Side-chain choices for a minibinder against a Streptomyces TNF family protein

The target was a TNF family profile domain-containing protein from Streptomyces. Its binding site was a surface of beta strands bordered by loops, offering aliphatic side chains, tyrosine rings and exposed backbone.

Target sequence: MLPPHWTWKSRDHITAVKLNSQVRDIHRWLENPPLFQCIRTKAVNVSGSTTLVPWNELSGNGFTPVTNSSGEITHVQPMHEGRYLVHVQMCGKQSGSPSHLYLTLHVNDEIAQVGVGTQESTGYMDSTRVTALLELRPTDRISTRVYISAGKTGYLTNTAEQQLASVFLGYWIGEI

The binder was a 64-residue minibinder with two helices, starting from this sequence: YHELKRRLRRLGREFEDLFARADRGEVSQDEALREAQSLQRKMSETHEKMNAYTIRAILGGSRR

This is the structural model for those sequences.
Amino acid sequence: MLPPHWTWKSRDHITAVKLNSQVRDIHRWLENPPLFQCIRTKAVNVSGSTTLVPWNELSGNGFTPVTNSSGEITHVQPMHEGRYLVHVQMCGKQSGSPSHLYLTLHVNDEIAQVGVGTQESTGYMDSTRVTALLELRPTDRISTRVYISAGKTGYLTNTAEQQLASVFLGYWIGEI
Amino acid sequence: YHELKRRLRRLGREFEDLFARADRGEVSQDEALREAQSLQRKMSETHEKMNAYTIRAILGGSRR
Repeated sequence: MLPPHWTWKSRDHITAVKLNSQVRDIHRWLENPPLFQCIRTKAVNVSGSTTLVPWNELSGNGFTPVTNSSGEITHVQPMHEGRYLVHVQMCGKQSGSPSHLYLTLHVNDEIAQVGVGTQESTGYMDSTRVTALLELRPTDRISTRVYISAGKTGYLTNTAEQQLASVFLGYWIGEI
Repeated sequence: YHELKRRLRRLGREFEDLFARADRGEVSQDEALREAQSLQRKMSETHEKMNAYTIRAILGGSRR
């Protein structure tokens, strides 16, 4: 939450606590609001079923990870209520062509937005993107899933493979 | 605004149903793509309407 701020009155006492709360802390928030970035550092295999995408690293502030039994990040939760711009890019390679890479952004495991990508040639990397403006609360968690055309297989890339990188990021843009 | 949120949830469930039908072989890859693109467009339109509401609230200071 944006640090609280109040209207000052004539003859209010100025203290270090008041200056920290009303000037420094608000300034620090505006300089570095809640922001996260997740990346994949390892490839992950996918098939024709929807796959909850695990992420390897989380950076930024104001978000906490939810991990699976392998320690990979499956969801992130905001520490602060707010409006967030969330973006996901998924890069992958799929068996055979044509095939399609669908990327879904989820809030509390329900689809909030979808990206649709197509592969016209075998052996090439494709990317699919989704962006959404979301109202999030600390009880919410966000995640990403991919779906590859039925009967196809593939893998999602590590971060640097072939100029394309998978990234899952978001940042606070305002209060609800 | 609540109507837009309900529409968004319905469209999301339609995507889930599409993926399930595709997994069962009830739609071809081409049919699934066309349906997915139609649903994506509808979701994006819904988000655009919700985003316009959100942007006006931000510029106006607060929302109820």

All structures and outcomes here were computed, and none was measured in an experiment.

In the starting model, the binder's first helix placed Phe15 against target Val114, Glu16 against Ile111, and Phe19 and Asp23 against Tyr147. Its second helix ran from target Ser149 to Arg83, with binder Gln40 and His47 hydrogen bonding to strand backbone along the way. Each design was made from the best one so far, the current lead.

The p.Met43Leu + p.Arg63Ile form of the binder was predicted to grip the target far less tightly than the starting design. Met43, in the second helix, had rested on target Ile111, Ala112 and Gln113, whereas Arg63 in the tail had no stable partner. The variant could not be placed reliably. Losing methionine's fit seemed the likelier cause, although the substitutions were not separated.

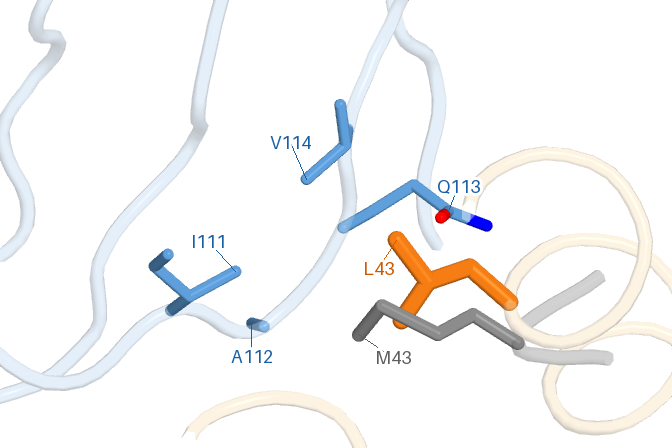
Binder p.Met43Leu overlaid on the earlier pose, with the old side chain in gray, the new one in orange and target Ile111 to Val114 in blue. In every panel, a dashed line is a polar contact in that particular model; the description keeps to bonds found in a majority of the models.

Calculations indicated that p.Phe19His strongly disfavored complex formation. The phenyl ring had nestled among target Thr50, Tyr102, Thr104 and Tyr147, and with histidine no convincing binding mode emerged. In this background, a smaller, more polar ring may have supplied too little hydrophobic contact.

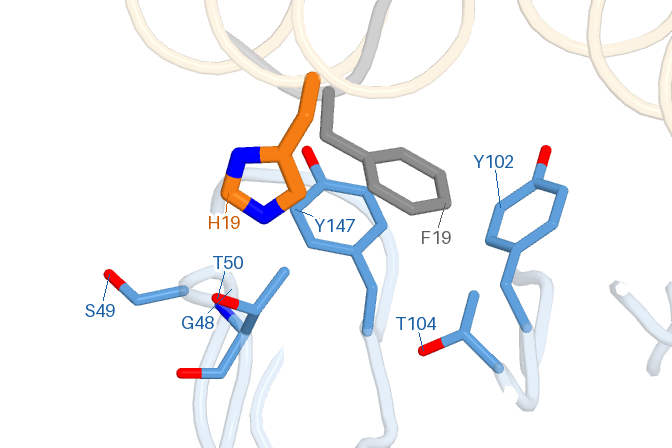
Binder p.Phe19His overlaid on the earlier pose beside target Thr50, Tyr102, Thr104 and Tyr147.

Per the model, p.Asn51Asp probably left recognition of the target intact. Both of these similarly shaped side chains leaned from the second helix onto target Leu133, so the added charge appeared tolerable. The starting design remained the current lead.

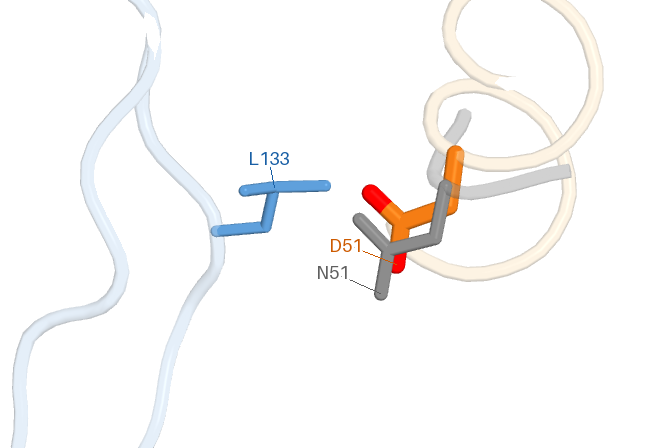
Binder p.Asn51Asp beside target Leu133.

Versus the current lead, p.Phe19Gln was predicted to be a much weaker binder. No dependable pose replaced the one that had set Phe19 against target Tyr102 and Tyr147. A flexible polar amide was presumably a poor substitute for a flat hydrophobic ring.

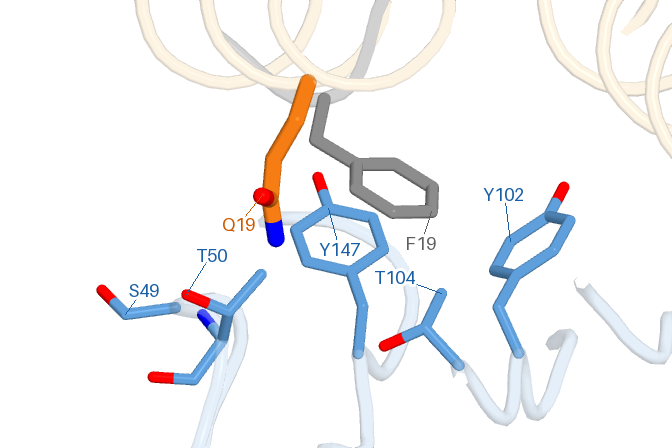
Binder p.Phe19Gln overlaid on the earlier pose near target Thr50, Tyr102, Thr104 and Tyr147.

The p.Arg63Pro form was expected to grip the target about as tightly, and was not kept. Neither residue made a lasting target contact from the tail. This tolerance fitted the suspicion that position 43 had caused the earlier loss.

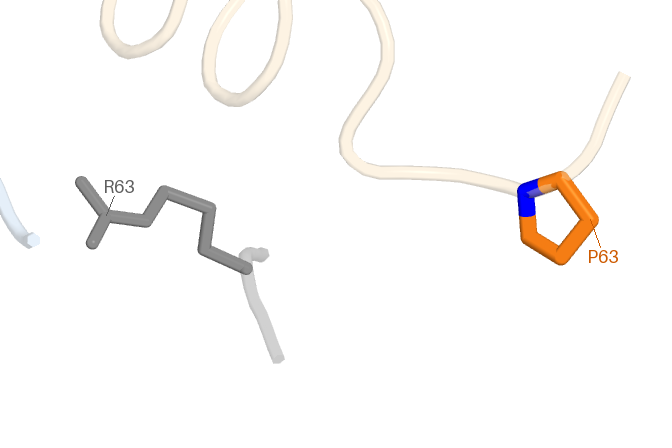
Binder p.Arg63Pro, with the old binder overlaid on the new pose and no target residue near enough to draw.

The calculations showed p.Gln29Asn + p.Thr54Asp favoring complex formation, and this design became the current lead. Early in the second helix, Gln29 had hydrogen bonded to target Ser149 and the Pro98 backbone. The shorter Asn29 stayed against Ser149 and bonded to the Ala150 backbone instead. Binder Asp54 kept threonine's contact with target Arg83 but sat near the like-charged Glu135. The shorter amide may have suited the target loop, though neither substitution could be credited alone.

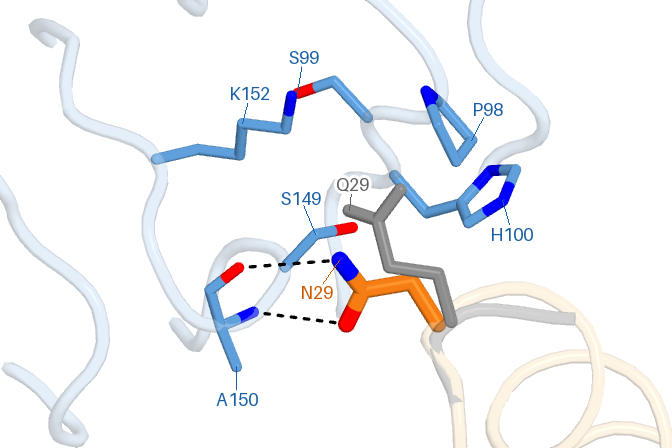
Binder p.Gln29Asn near target Pro98, His100, Ser149 and Ala150.

According to the model, p.Asn29Gln + p.Ser44Asn + p.His47Gln probably impaired recognition severely. Gln29 traded the target Ala150 backbone for that of Pro98, while binder position 44 still only grazed target Gln113. Gln47 lost histidine's hydrogen bond to the target Ala112 backbone, and binder Met43 lost contact with Ile111. A loosened hold on that strand plausibly added to any cost of reverting position 29.

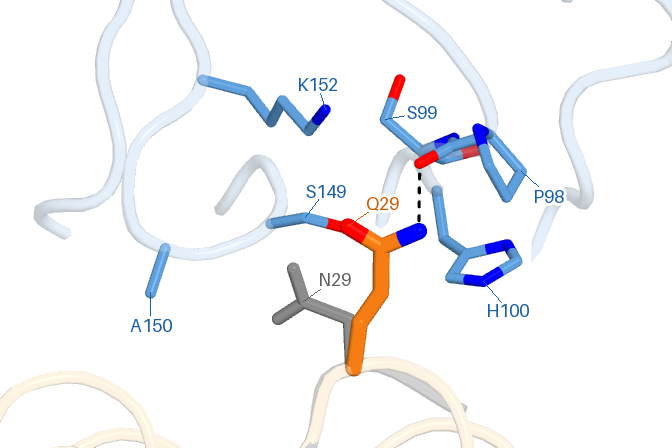
Binder p.Asn29Gln near target Pro98, His100, Ser149 and Ala150.

Against the current lead, p.Leu33Val + p.Gln40Trp + p.Met43Phe was modelled as a far weaker binder. Leu33 had covered target His100 and Thr118, Gln40 had bonded to the Val114 backbone, and Met43 had lain along Ile111 to Gln113. The variant had no trustworthy placement. Two bulky rings may have crowded the strand while valine offered less reach.

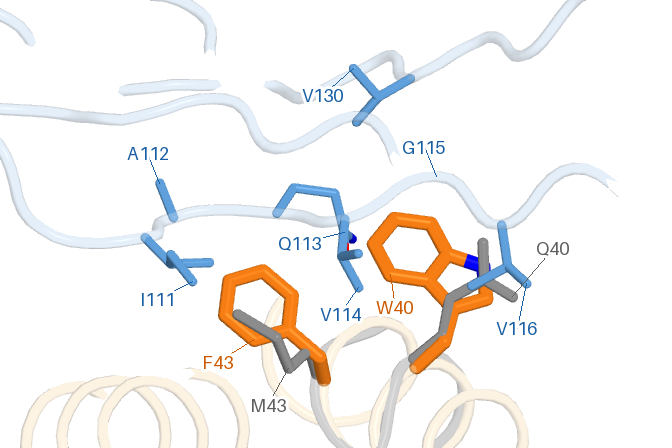
Binder p.Gln40Trp + p.Met43Phe overlaid on the earlier pose along target Ile111 to Val116.

The p.Tyr1Asp + p.Asn29Gln + p.Gln40Thr form was predicted to hold the target much less tightly. The replaced residues had all made hydrogen bonds, the terminal Tyr1 to target Glu135, Asn29 to the Ala150 backbone and Gln40 to the Val114 backbone. Threonine was probably too short for the last of these, but without a reliable pose the cause stayed uncertain.

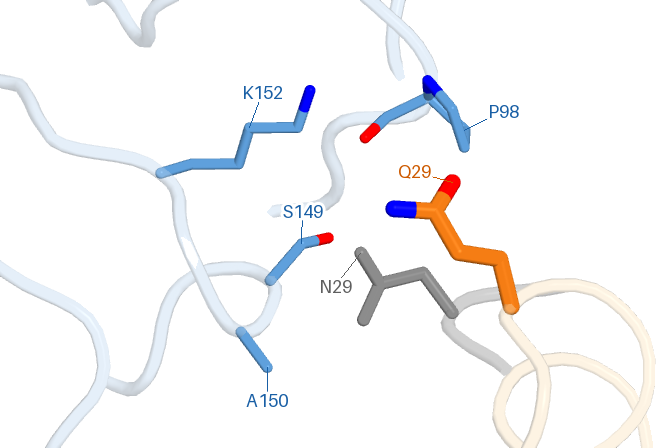
Binder p.Asn29Gln overlaid on the earlier pose near target Pro98, Ser149, Ala150 and Lys152.

Calculations indicated that p.Met43Ile favored complex formation, and it was carried forward. Isoleucine gave up target Ile111 and Ala112, kept Gln113 and reached Val114, while binder Phe15 gained contacts with target Thr104 and Val116. The compact, beta-branched side chain may have let both helices settle onto the sheet. Given the earlier leucine design, shape probably mattered more than hydrophobicity alone.

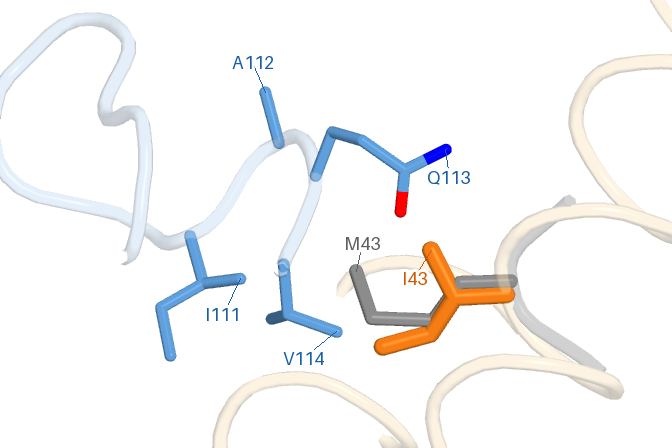
Binder p.Met43Ile beside target Ile111 to Val114.

Per the model, p.Phe19His + p.Asn51Asp probably left recognition intact, and the current lead stayed. His19 retained contact with target Tyr102 and Tyr147, though a backbone hydrogen bond to Tyr147 disappeared, and position 51 still only brushed target Leu133. The same histidine had been very costly in the starting design. Perhaps the improved interface depended less on this ring, but a contribution from Asp51 could not be excluded.

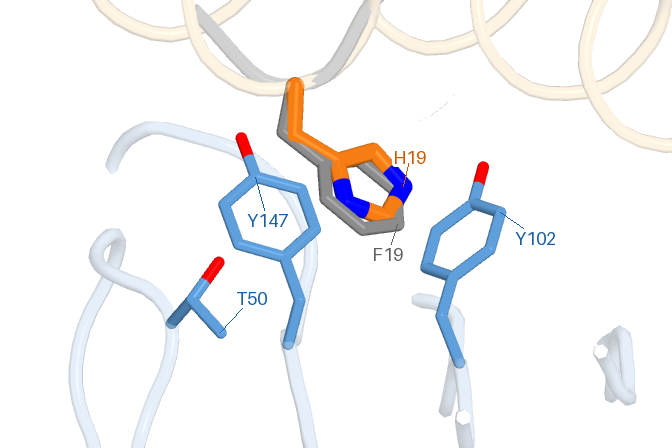
Binder p.Phe19His beside target Thr50, Tyr102 and Tyr147.

Compared with the current lead, p.Phe19Leu + p.Asp30Glu + p.Gln40Arg was computed to be a far weaker binder. Asp30 had only skimmed target Pro98 and His100, but the other substitutions removed the ring facing the target tyrosines and the amide bonded to Val114. No credible pose resulted. A long, charged arginine may have been ill suited to target Val114 and Val116.

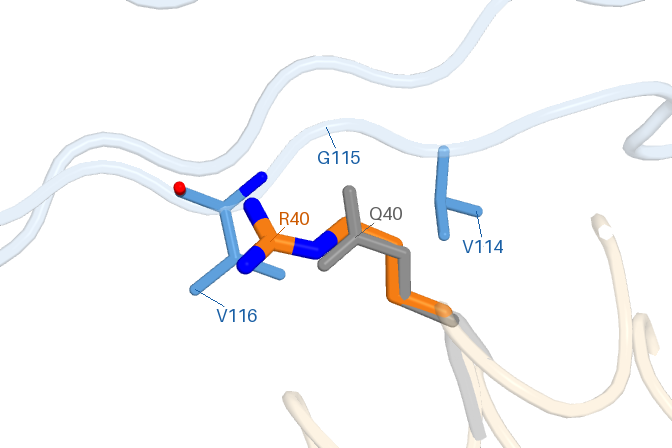
Binder p.Gln40Arg overlaid on the earlier pose beside target Val114, Gly115 and Val116.

The p.Asp23Glu + p.Asp54Thr + p.Gly61Leu form was predicted to grip less tightly. The longer Glu23 lost aspartate's hydrogen bond and contact with target Tyr147, and binder Phe15 shifted from target Val116 to Tyr102. Thr54 removed the like-charge pairing with target Glu135, while tail position 61 remained without a steady partner. Losing the Tyr147 bond was a plausible cause, though not an isolated one.

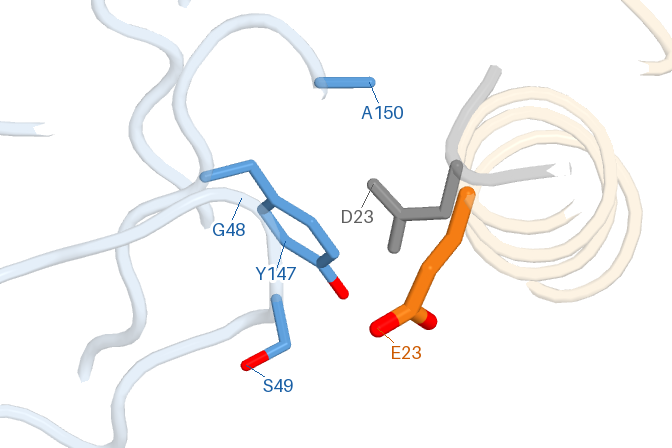
Binder p.Asp23Glu near target Gly48, Ser49, Tyr147 and Ala150.

In the calculations, p.Glu16Asp disfavored complex formation. The shorter acid still touched target Ile111, but neighboring binder Phe15 lost target Val116. Aspartate's reduced reach or lower helix propensity may have altered how the first helix sat.

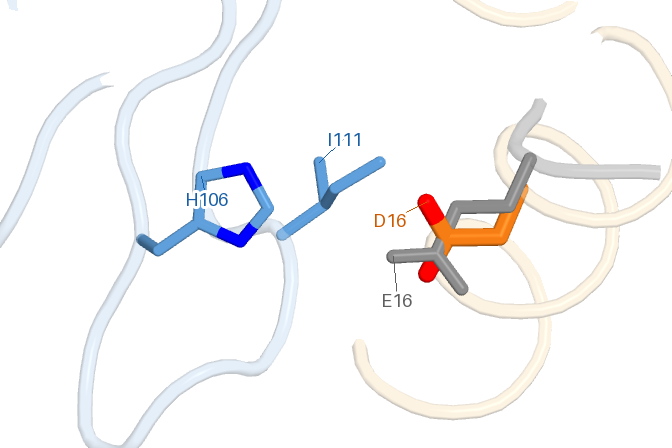
Binder p.Glu16Asp beside target His106 and Ile111.

The model suggested that p.Ala32Val + p.Asn51Met probably impaired recognition. Both larger side chains on the second helix turned glancing contacts into fuller ones, Val32 with target Tyr102 and Met51 with Leu133. However, binder Phe15 and Gln40 both lost target Val116, so the extra bulk may have propped the binder away from the center of the site.

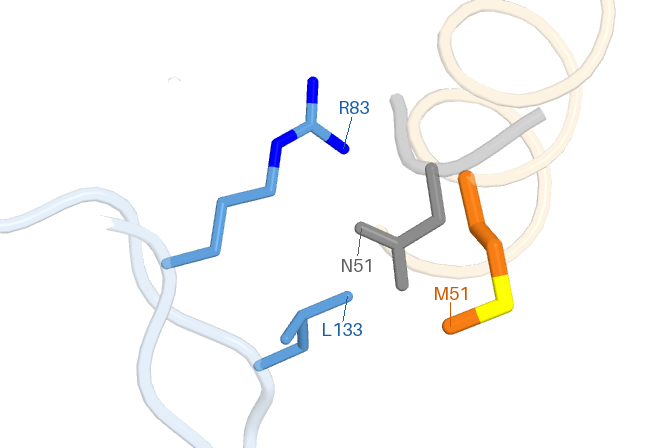
Binder p.Asn51Met near target Arg83 and Leu133.

Versus the current lead, p.His47Arg + p.Asn51Asp + p.Ile58Leu was predicted to be the stronger binder, and replaced it. Arg47 kept the bond to the target Ala112 backbone, added one to the Leu133 backbone and lay against Gln113. Farther along the helix, Asp51 settled onto target Leu133, Asp54 met Glu135, and Leu58 came within light contact of Arg83 and Glu175. Binder Tyr1 lost its bond to Glu135. Arginine's reach and multiple donors offered an attractive explanation, especially as p.Asn51Asp alone had been neutral earlier, but arginine was never tested by itself.

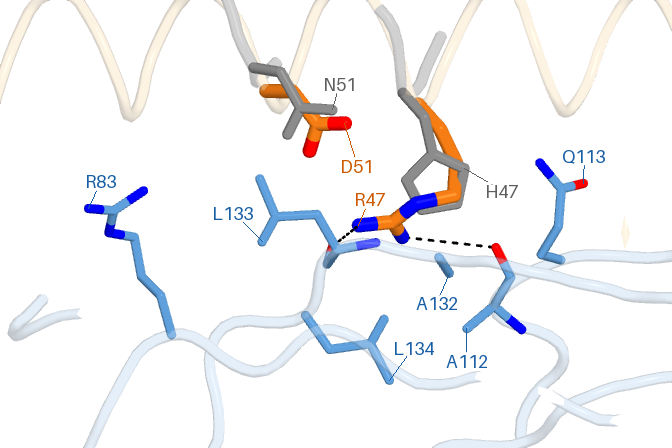
Binder p.His47Arg + p.Asn51Asp near target Arg83, Ala112, Gln113 and Leu133.

That design was the best overall, with a confidently modelled interface and far better predicted binding than the start. It carried p.Gln29Asn + p.Met43Ile + p.His47Arg + p.Asn51Asp + p.Thr54Asp + p.Ile58Leu.

Final sequence: YHELKRRLRRLGREFEDLFARADRGEVSNDEALREAQSLQRKISETREKMDAYDIRALLGGSRR

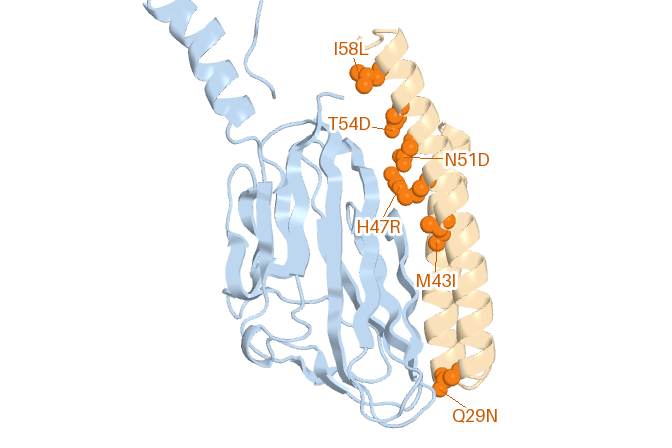
The whole final complex, with the target in pale blue, the binder in pale orange and side chains that differ from the start as orange spheres.

Overall, the predictions favored a closely fitted hydrophobic center, with binder Phe15 and Ile43 around target Val114, Leu33 against His100 and Thr118, and a ring at position 19 against Tyr102 and Tyr147. Phenylalanine was the safer ring, since histidine was tolerated only in a later background. Around that center they favored polar side chains of suitable length: Glu16 beside target Ile111, Asp23 bonded to Tyr147, and Asn29, Gln40 and Arg47 bonded to exposed target backbone. The evidence for positions 23, 29, 33, 40 and 47 came only from combined substitutions.

The predictions argued against shortening binder Glu16, lengthening Asp23, replacing Gln40, or adding bulk at positions 32 and 51 together. Designs that lost the contact between binder Phe15 and target Val116 consistently fared worse, even when they gained contacts elsewhere.